An aspartate on one helix of the target, a reverse transcriptase-like protein from Lacticaseibacillus, offered the binder a negative charge beside a largely nonpolar stretch of loop and strand. The binder was a nanobody (VHH) of 119 residues. All structures and binding effects described here were computed, and none was measured.

Target sequence, possibly a single domain of the protein: MLKLYTDAATKGNPGPSAAGLLIVDGAHTVERGLALGNMDNHSAEFAAAIAGLKLLVQLGYAGQNVTLISDSQVLIDALGNGYSKHHPAALDQLQTLADAFPMLIPTWQNDHRNKGAHTLALRKLAEIEREDG

Starting nanobody: QVQLVESGGGLVQAGGSLRLSCAASGIISSIRRMGWYRQAPGKERELVAGISLRSGTTYYADSVKGRFTISRDNAKNTVYLQMNSLKPEDTAVYYCAATRGVGFENAYWGQGTQVTVSS

Co-folded model of the target and the binder:
């Protein structure tokens, strides 16, 4: 089953944020870092997941089953319950994107099991900071 | 709270057809997806078919593609499973599931309806 790992990194809270996206398709992997703009850390986790699902569609993975892995309990609970008190617009966008996939399984894993996506987010955040000074 | 009531199960000969219905009631405006699971004796419950109530996008297990069709009637808050070309391997208890989330891990479940396919 296709795996999408997402994580976000934010300088400050709120502050500049970046996403790390890791797609695992058997032995094949795709890695991406992406600027998210300024936001708080929970909003950044939702934005990273949105960016991850968009990337899957762009790469032609629509129609496949996907496991979405994150260390954000807030994100995973929102996806599983279909409700978010503080991030309803982001959740609505995620639910719309989820329709591209027959089965999307939100899965929580602690941060040391999500190190690939975490490293990508931190690297991108460091790049953003060097470019903007 | 969501209540799901299945109907349409029964005994049918191989090659025959059945149509299952699942009527949803209660607080249902936020239900996003519905689906049918089945469980044969000694086996794990498996997703057979699903439908997004917002987009109409459908999913089918490989074992039922081309034989089963899931559909919806939003006016009646009802989801159907048309089962054609039934095989003895389709014998199971069929459960309706409904979810507010993107998956069925926190789903509401019906009581199940028995489908028995004789050879």
């Amino acid at each position: 089953m296709l795996k999408l790992y997402t994580d976000a990194a934010t300088k400050g809270n709120p502050g500049p944020s970046a996403a790390g996206l890791l797609i695992v398709d058997g032995a094949h992997t795709v890695e991406r870092g992406l600027a998210l703009g300024n936001m708080d850390n929970h909003s950044a986790e939702f934005a990273a997941a949105i960016a991850g699902l968009k990337l899957l569609v762009q790469l032609g993975y629509a129609g496949q089953n996907v496991t979405l892995i994150s260390d954000s309990q807030v994100l995973i609970d929102a996806l599983g319950n279909g409700y978010s008190k503080h991030h309803p617009a982001a959740l609505d966008q995620l639910q719309t994107l989820a329709d591209a996939f027959p089965m999307l399984i939100p899965t929580w894993q602690n941060d040391h099991r999500n190190k690939g996506a975490h490293t990508l987010a931190l690297r991108k955040l460091a790049e953003i900071e060097r470019e903007d000074g | 709270q969501v209540q799901l009531v299945e109907s349409g199960g029964g005994l049918v000969q191989a090659g025959g057809s059945l149509r299952l219905s699942c009527a949803a009631s209660g607080i249902i405006s936020s239900i996003r997806r519905m689906g049918w699971y089945r469980q044969a004796p000694g086996k794990e419950r498996e997703l057979v078919a699903g439908i997004s109530l917002r987009s109409g996008t459908t999913y089918y297990a490989d074992s039922v593609k081309g034989r089963f069709t899931i559909s919806r009637d939003n006016a009646k808050n009802t989801v159907y499973l048309q089962m054609n070309s039934l095989k003895p391997e389709d014998t199971a208890v069929y459960y309706c599931a409904a979810t507010r989330g993107v998956g069925f891990e926190n789903a509401y479940w019906g009581q199940g309806t028995q489908v028995t396919v004789s050879s």

Residues are numbered sequentially along each chain, without an antibody numbering scheme. In the starting model the aspartate, target D99, met binder R33 of CDR1 and S52 and S55 of CDR2, while CDR3 lay against target L79, N81, Q95, A98, L104 and P106. Each mutation was made in the nanobody and compared with the working design, meaning the best one up to that point.

## Design 1: R32S

Binder R32, in CDR1, packed against target Q95. The R32S variant was predicted to bind tighter than the starting nanobody and became the working design.

The serine only grazed Q95, but binder R33 gained a hydrogen bond to that glutamine, and binder R54 shifted its packing from target T96 to Q95. Removing a long side chain may have let the neighboring arginines settle around the helix.

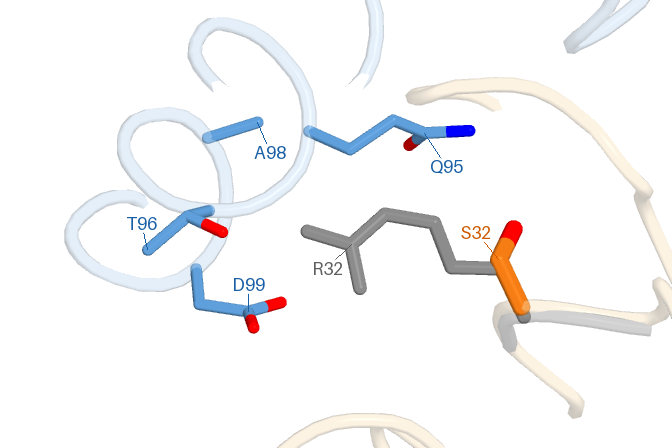
R32S near target Q95, T96, A98 and D99, with the old side chain in gray, the new one in orange and target residues in blue. Throughout, dashed lines are the polar contacts of just the one model drawn; the discussion ignores those that don't recur across predictions.

## Design 2: R54Y

In CDR2, R54 formed a salt bridge with target D92, hydrogen-bonded to the D92 backbone and to T96, and packed against Q95. R54Y was evaluated for its effect on binding, and the prediction was unfavorable.

The tyrosine merely brushed target Q95 and D99. A neutral, rigid ring cannot pair with a carboxylate as arginine does, which probably accounted for the loss.

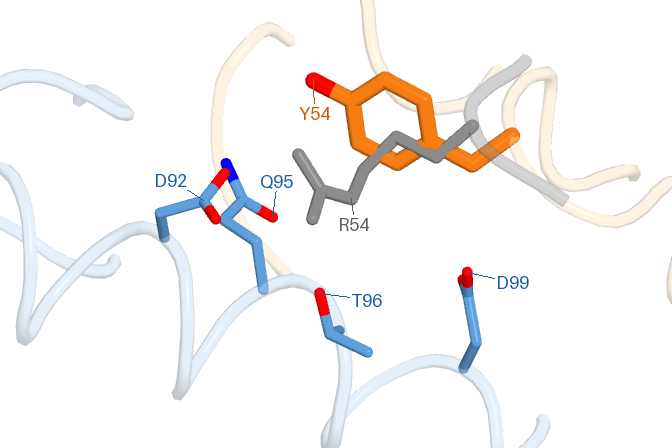
R54Y shown with target D92, Q95, T96 and D99.

## Design 3: V102I

Binder V102, in CDR3, made a main-chain hydrogen bond with the backbone of target L79 and packed among L79, Q95, A98, L104 and P106. The computed effect of V102I on binding was unfavorable.

Isoleucine kept the same partners, so the contacts did not explain the result. Its extra carbon, on a side chain already branched next to the backbone, may have fitted this mostly nonpolar patch less comfortably.

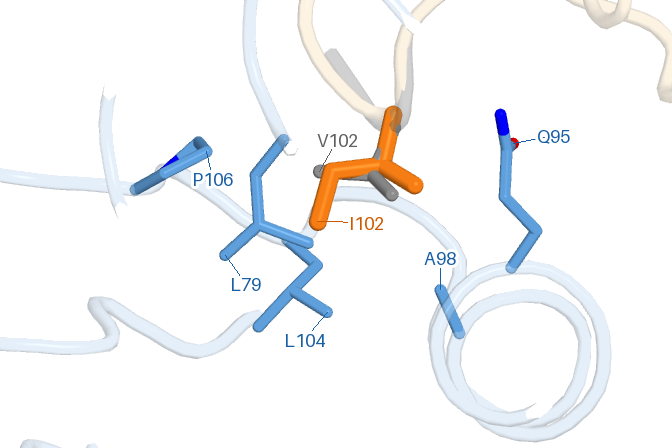
V102I among target L79, Q95, A98, L104 and P106.

## Design 4: T99L

Binder T99, in CDR3, made only slight contact with target G80. Relative to the working design, the T99L variant was predicted to bind far more weakly.

Leucine found no stable partner on the target. Binder R33 exchanged its hydrogen bond to target Q95 for bonds to the backbone of A98, F101 and P102, and binder V102 lost its packing on Q95. These indirect changes suggested that the threonine helped position the loops.

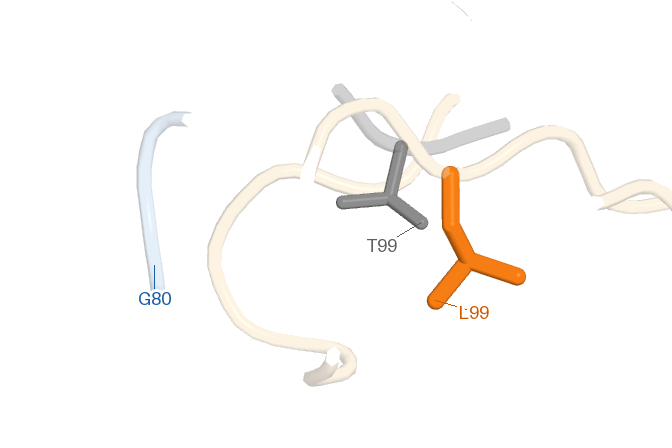
Binder T99L shown with target G80.

## Design 5: G101M

Binder G101, in CDR3, lay in light contact with target L79, G80, N81, G82 and Q95. When G101M was assessed, its predicted effect on binding was strongly unfavorable.

No reliable bound arrangement emerged, so new contacts could not be assigned. The loop probably ran too close to the target here to admit a methionine.

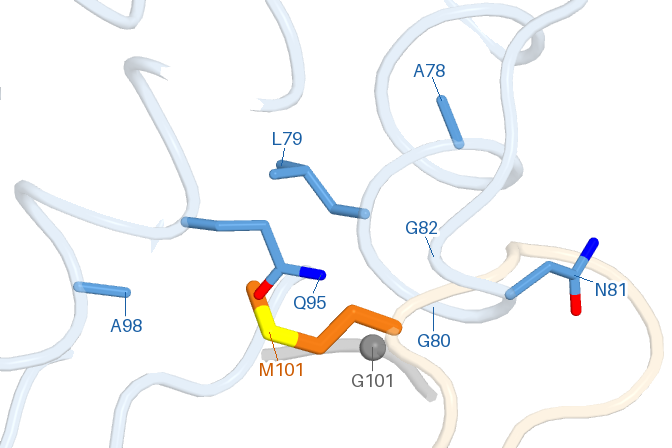
G101M laid onto the earlier design's pose, near target L79, G80, N81, G82 and Q95.

## Design 6: G103S

Further along CDR3, G103 just reached target L104. The modelled effect of G103S on binding was favorable, and the working design became R32S/G103S.

The serine lightly touched target L104, I105 and P106, while binder N106 lost its hydrogen bond to target N81. These contacts did not clearly explain the gain. Serine allows fewer backbone conformations than glycine and may have steadied the loop beside the strand.

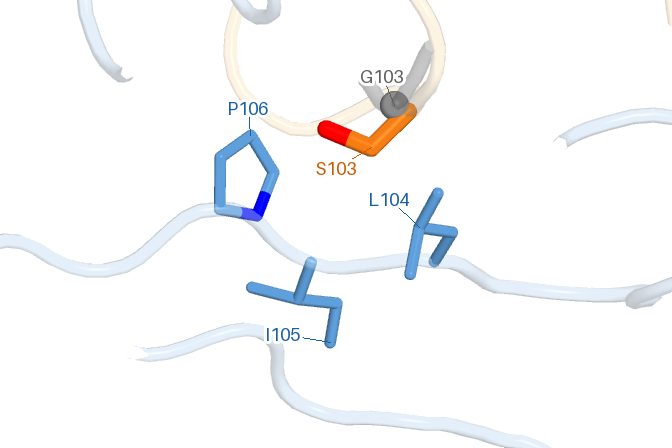
G103S beside target L104, I105 and P106.

## Design 7: R54S

Binder R54 still held its salt bridge with target D92 and its contacts with Q95 and T96. The R54S variant was expected to bind much more weakly than the working design.

The serine hydrogen-bonded to target D99 but gave up all of the arginine's partners. Together with R54Y, this suggested that the position needed both reach and positive charge to engage D92.

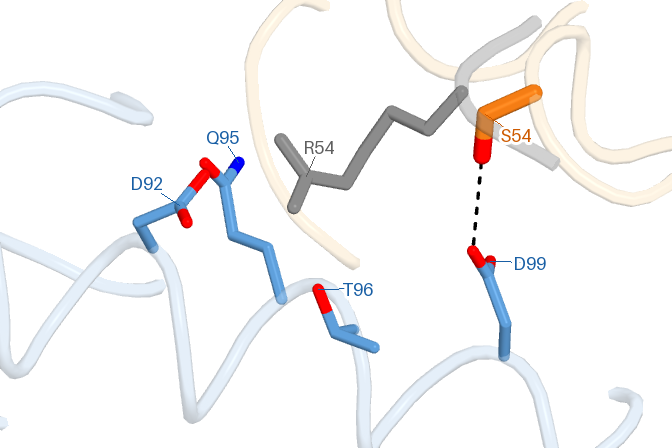
R54S shown with target D92, Q95, T96 and D99.

## Design 8: Y59M

Binder Y59, in CDR2, rested against target P102. Y59M was evaluated in the same way, and the predicted effect was about neutral, so tyrosine was retained.

Methionine also packed against P102. The proline's nonpolar ring apparently accepted a flexible hydrophobic chain about as well as an aromatic one.

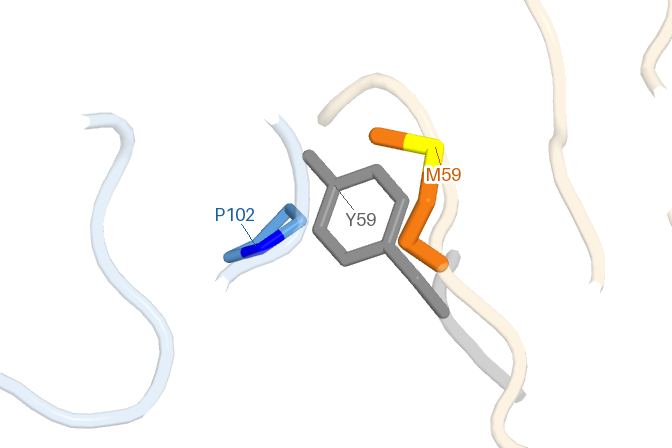
Y59M next to target P102.

## Design 9: V102L

Binder V102 occupied the patch formed by target L79, Q95, A98, L104 and P106, with its backbone bonded to L79. The computed effect of V102L on binding was essentially nil, and valine stayed.

Leucine lost the packing on Q95, kept the rest and added a backbone hydrogen bond with target G80. Binder R54 gained a salt bridge with target D99, and binder T57 packed on D99 and bonded to its backbone, all without net benefit. Because leucine was tolerated and its isomer isoleucine fared worse, shape seemed to matter more than volume.

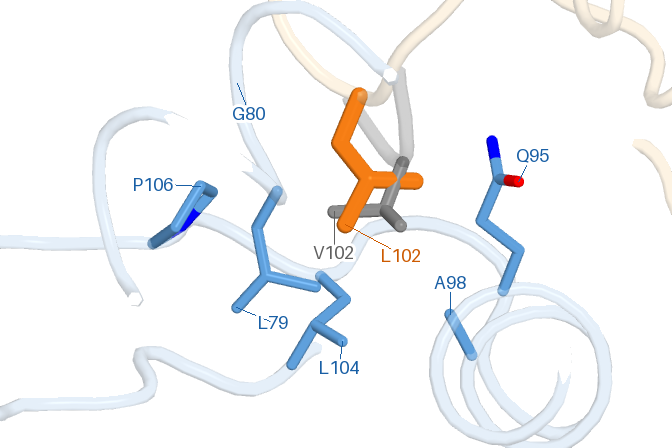
V102L among target L79, G80, Q95, A98, L104 and P106.

## Design 10: S52R

In CDR2, S52 hydrogen-bonded to target D99. Against the working design, the S52R variant was predicted to be a far weaker binder.

The arginine packed on D99, formed a salt bridge with it and bonded to the backbone of target Q95. However, binder S55 lost its hydrogen bond to D99, and binder R54 lost its packing on Q95 and its bond to the D92 backbone. The charge suited the aspartate, but the bulk probably crowded its neighbors.

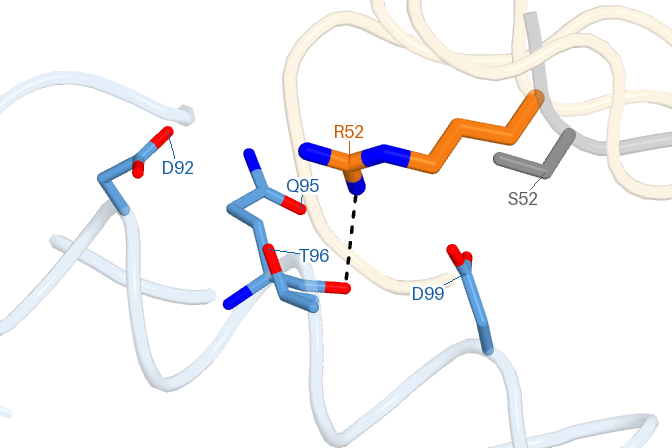
S52R shown with target D92, Q95, T96 and D99.

## Design 11: R100G

Binder R100, in CDR3, hydrogen-bonded to target Q95 through its backbone. Evaluation of R100G gave an unfavorable prediction for binding.

Glycine preserved that bond, leaving no lost contact to explain the decline. Placing a second glycine next to binder G101 may have made the loop too flexible, or the arginine's charge may have helped near an acidic helix.

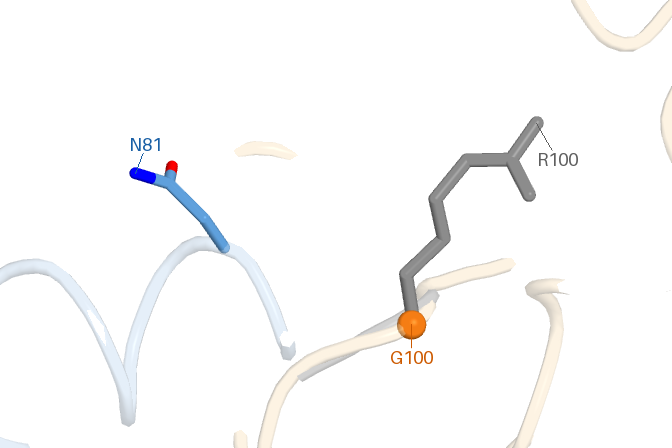
R100G shown with target N81.

## Design 12: G101L

Binder G101 skimmed target L79 through G82, along with Q95. The modelled effect of G101L on binding was severely unfavorable.

As with methionine, the complex could not be modelled with confidence. A branched hydrophobic side chain seemed no easier to accommodate than an unbranched one.

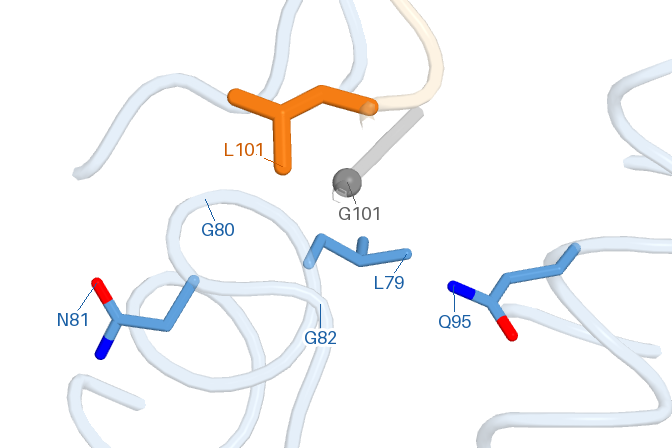
G101L near target L79, G80, N81, G82 and Q95.

## Design 13: G101E

G101E placed an acidic side chain where the glycine lay against target L79 through G82 and Q95. This variant was predicted to bind far less tightly than the working design.

The model again gave no dependable placement of the nanobody. Since charged and nonpolar replacements behaved alike, the likely obstacle was limited space or a backbone shape that required glycine.

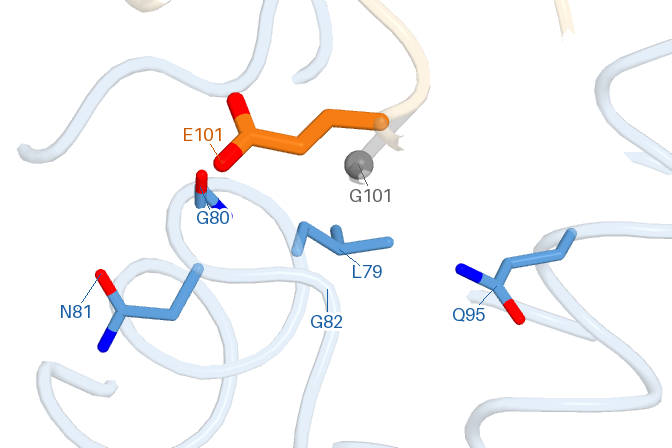
G101E near target L79, G80, N81, G82 and Q95.

## Design 14: G101T

G101T introduced a smaller polar residue at the same approach to target L79 through G82 and Q95. Its effect on binding was assessed, and the prediction was strongly unfavorable.

Threonine packed against target G80 and N81, and binder S52 gained packing on target D99. But the backbone hydrogen bonds from binder R100 to target Q95 and from binder V102 to target L79 both disappeared. Even a modest side chain apparently displaced the main chain on either side, consistent with the larger substitutions.

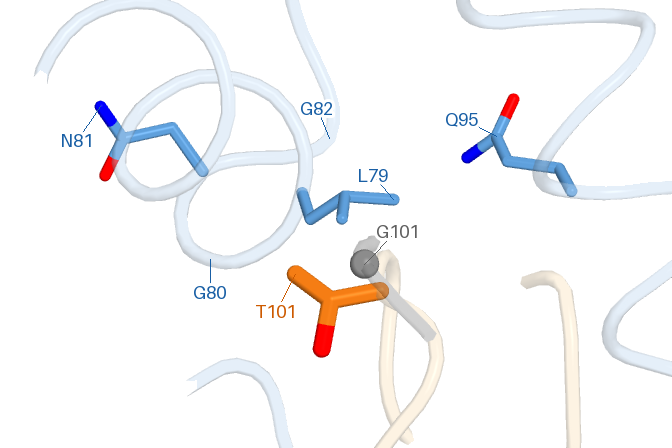
G101T near target L79, G80, N81, G82 and Q95.

## Design 15: Y59G

Y59G removed the binder ring that packed on target P102. The computed effect on binding was unfavorable.

Glycine made only glancing contact with target P102 and M103, and a regained hydrogen bond between binder N106 and target N81 did not compensate. Given that methionine had been tolerated, the position probably needed enough nonpolar bulk to cover the proline.

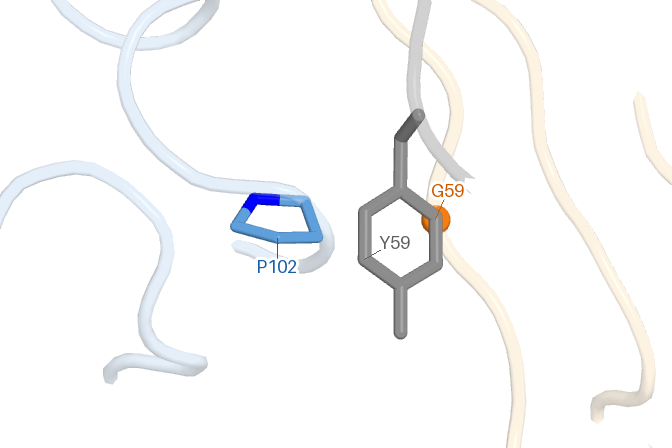
Y59G next to target P102.

## Design 16: S55G

Binder S55, in CDR2, made a hydrogen bond to target D99. The S55G variant was predicted to bind tighter than the working design, and the mutation was carried forward.

Glycine bonded to D99 through its backbone. Binder T57 gained a hydrogen bond to the D99 backbone, and binder Y59 extended its packing to target N65 and M103. Losing the side chain may have eased the turn of CDR2 and let it sit closer to the target.

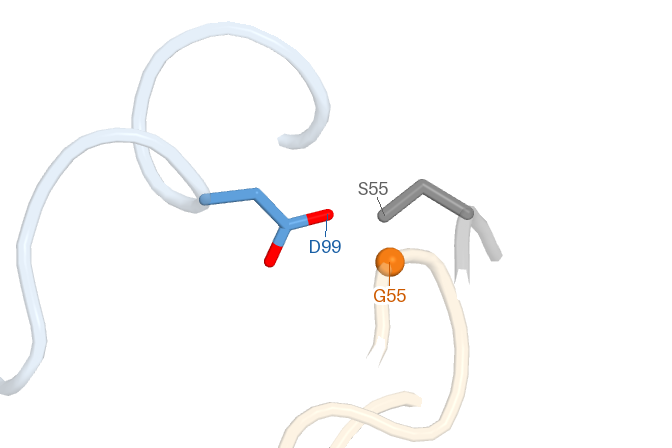
S55G beside target D99.

## Design 17: R33I

Binder R33, in CDR1, formed a salt bridge with target D99. When R33I was evaluated, the predicted effect on binding was sharply unfavorable.

No trustworthy model of the complex was obtained. Isoleucine can neither balance the aspartate's charge nor donate a side-chain hydrogen bond, so the mutation probably removed a central anchor.

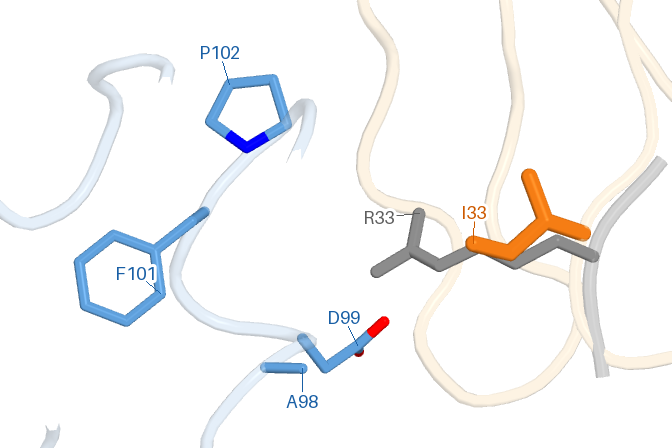
R33I near target A98, D99, F101 and P102.

## Design 18: G55K

Binder G55 held target D99 with a backbone hydrogen bond. The modelled effect of G55K on binding was strongly unfavorable.

Lysine packed against D99 without forming a salt bridge, and the backbone bond was lost. Binder Y59 lost its packing on target N65 and M103, although framework residue L47 gained contact with M103. The preference for glycine over both serine and lysine suggested that a close backbone approach mattered more here than charge.

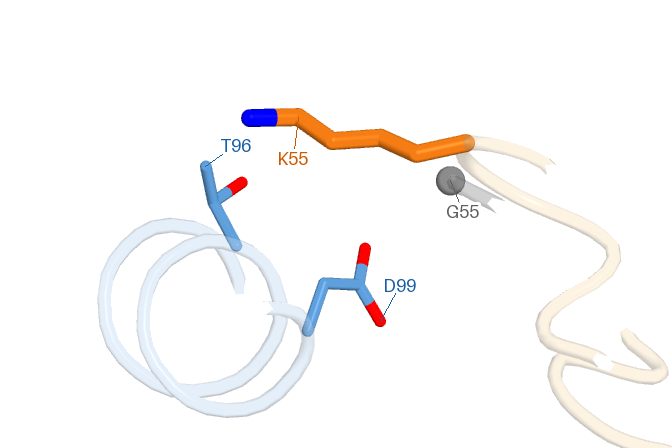
G55K shown with target T96 and D99.

## The final design

The best design was R32S/S55G/G103S, which was predicted to bind far better than the starting nanobody and had a confidently modelled interface.

Final sequence: QVQLVESGGGLVQAGGSLRLSCAASGIISSISRMGWYRQAPGKERELVAGISLRGGTTYYADSVKGRFTISRDNAKNTVYLQMNSLKPEDTAVYYCAATRGVSFENAYWGQGTQVTVSS

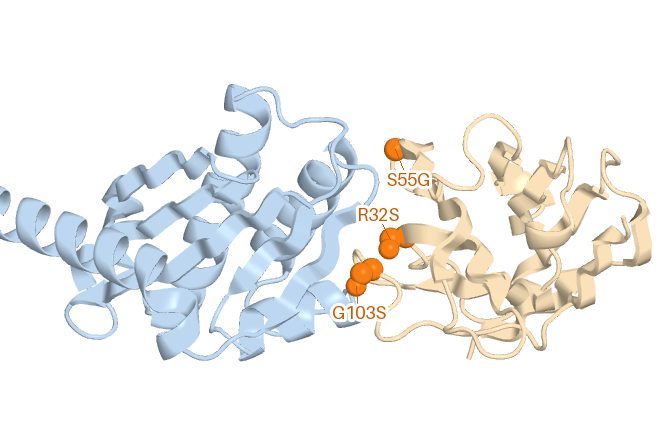
The whole final complex, with the target in pale blue, the binder in pale orange and the side chains that differ from the start as orange spheres.

## What the predictions favored

The helix bearing target D92, Q95, T96 and D99 called for well-placed positive charges and hydrogen bonds. The predictions favored arginine at binder position 33 for D99 and at position 54 for D92. Around them, small residues did best: serine at 32 and 52, and glycine at 55. Adding a long cation at 52 or 55 was costly, even beside the aspartate.

The patch around target L79, A98, L104 and P106 favored valine or leucine at binder position 102, with isoleucine less suitable. Target P102 favored a sizeable hydrophobic partner, tyrosine or methionine, at binder position 59.

In CDR3, the predictions favored glycine at 101, flanked by the backbone hydrogen bonds of R100 and V102, with threonine at 99 and serine at 103. The changes to avoid were a side chain at 101, leucine at 99, glycine at 59 or 100, and loss of either anchoring arginine.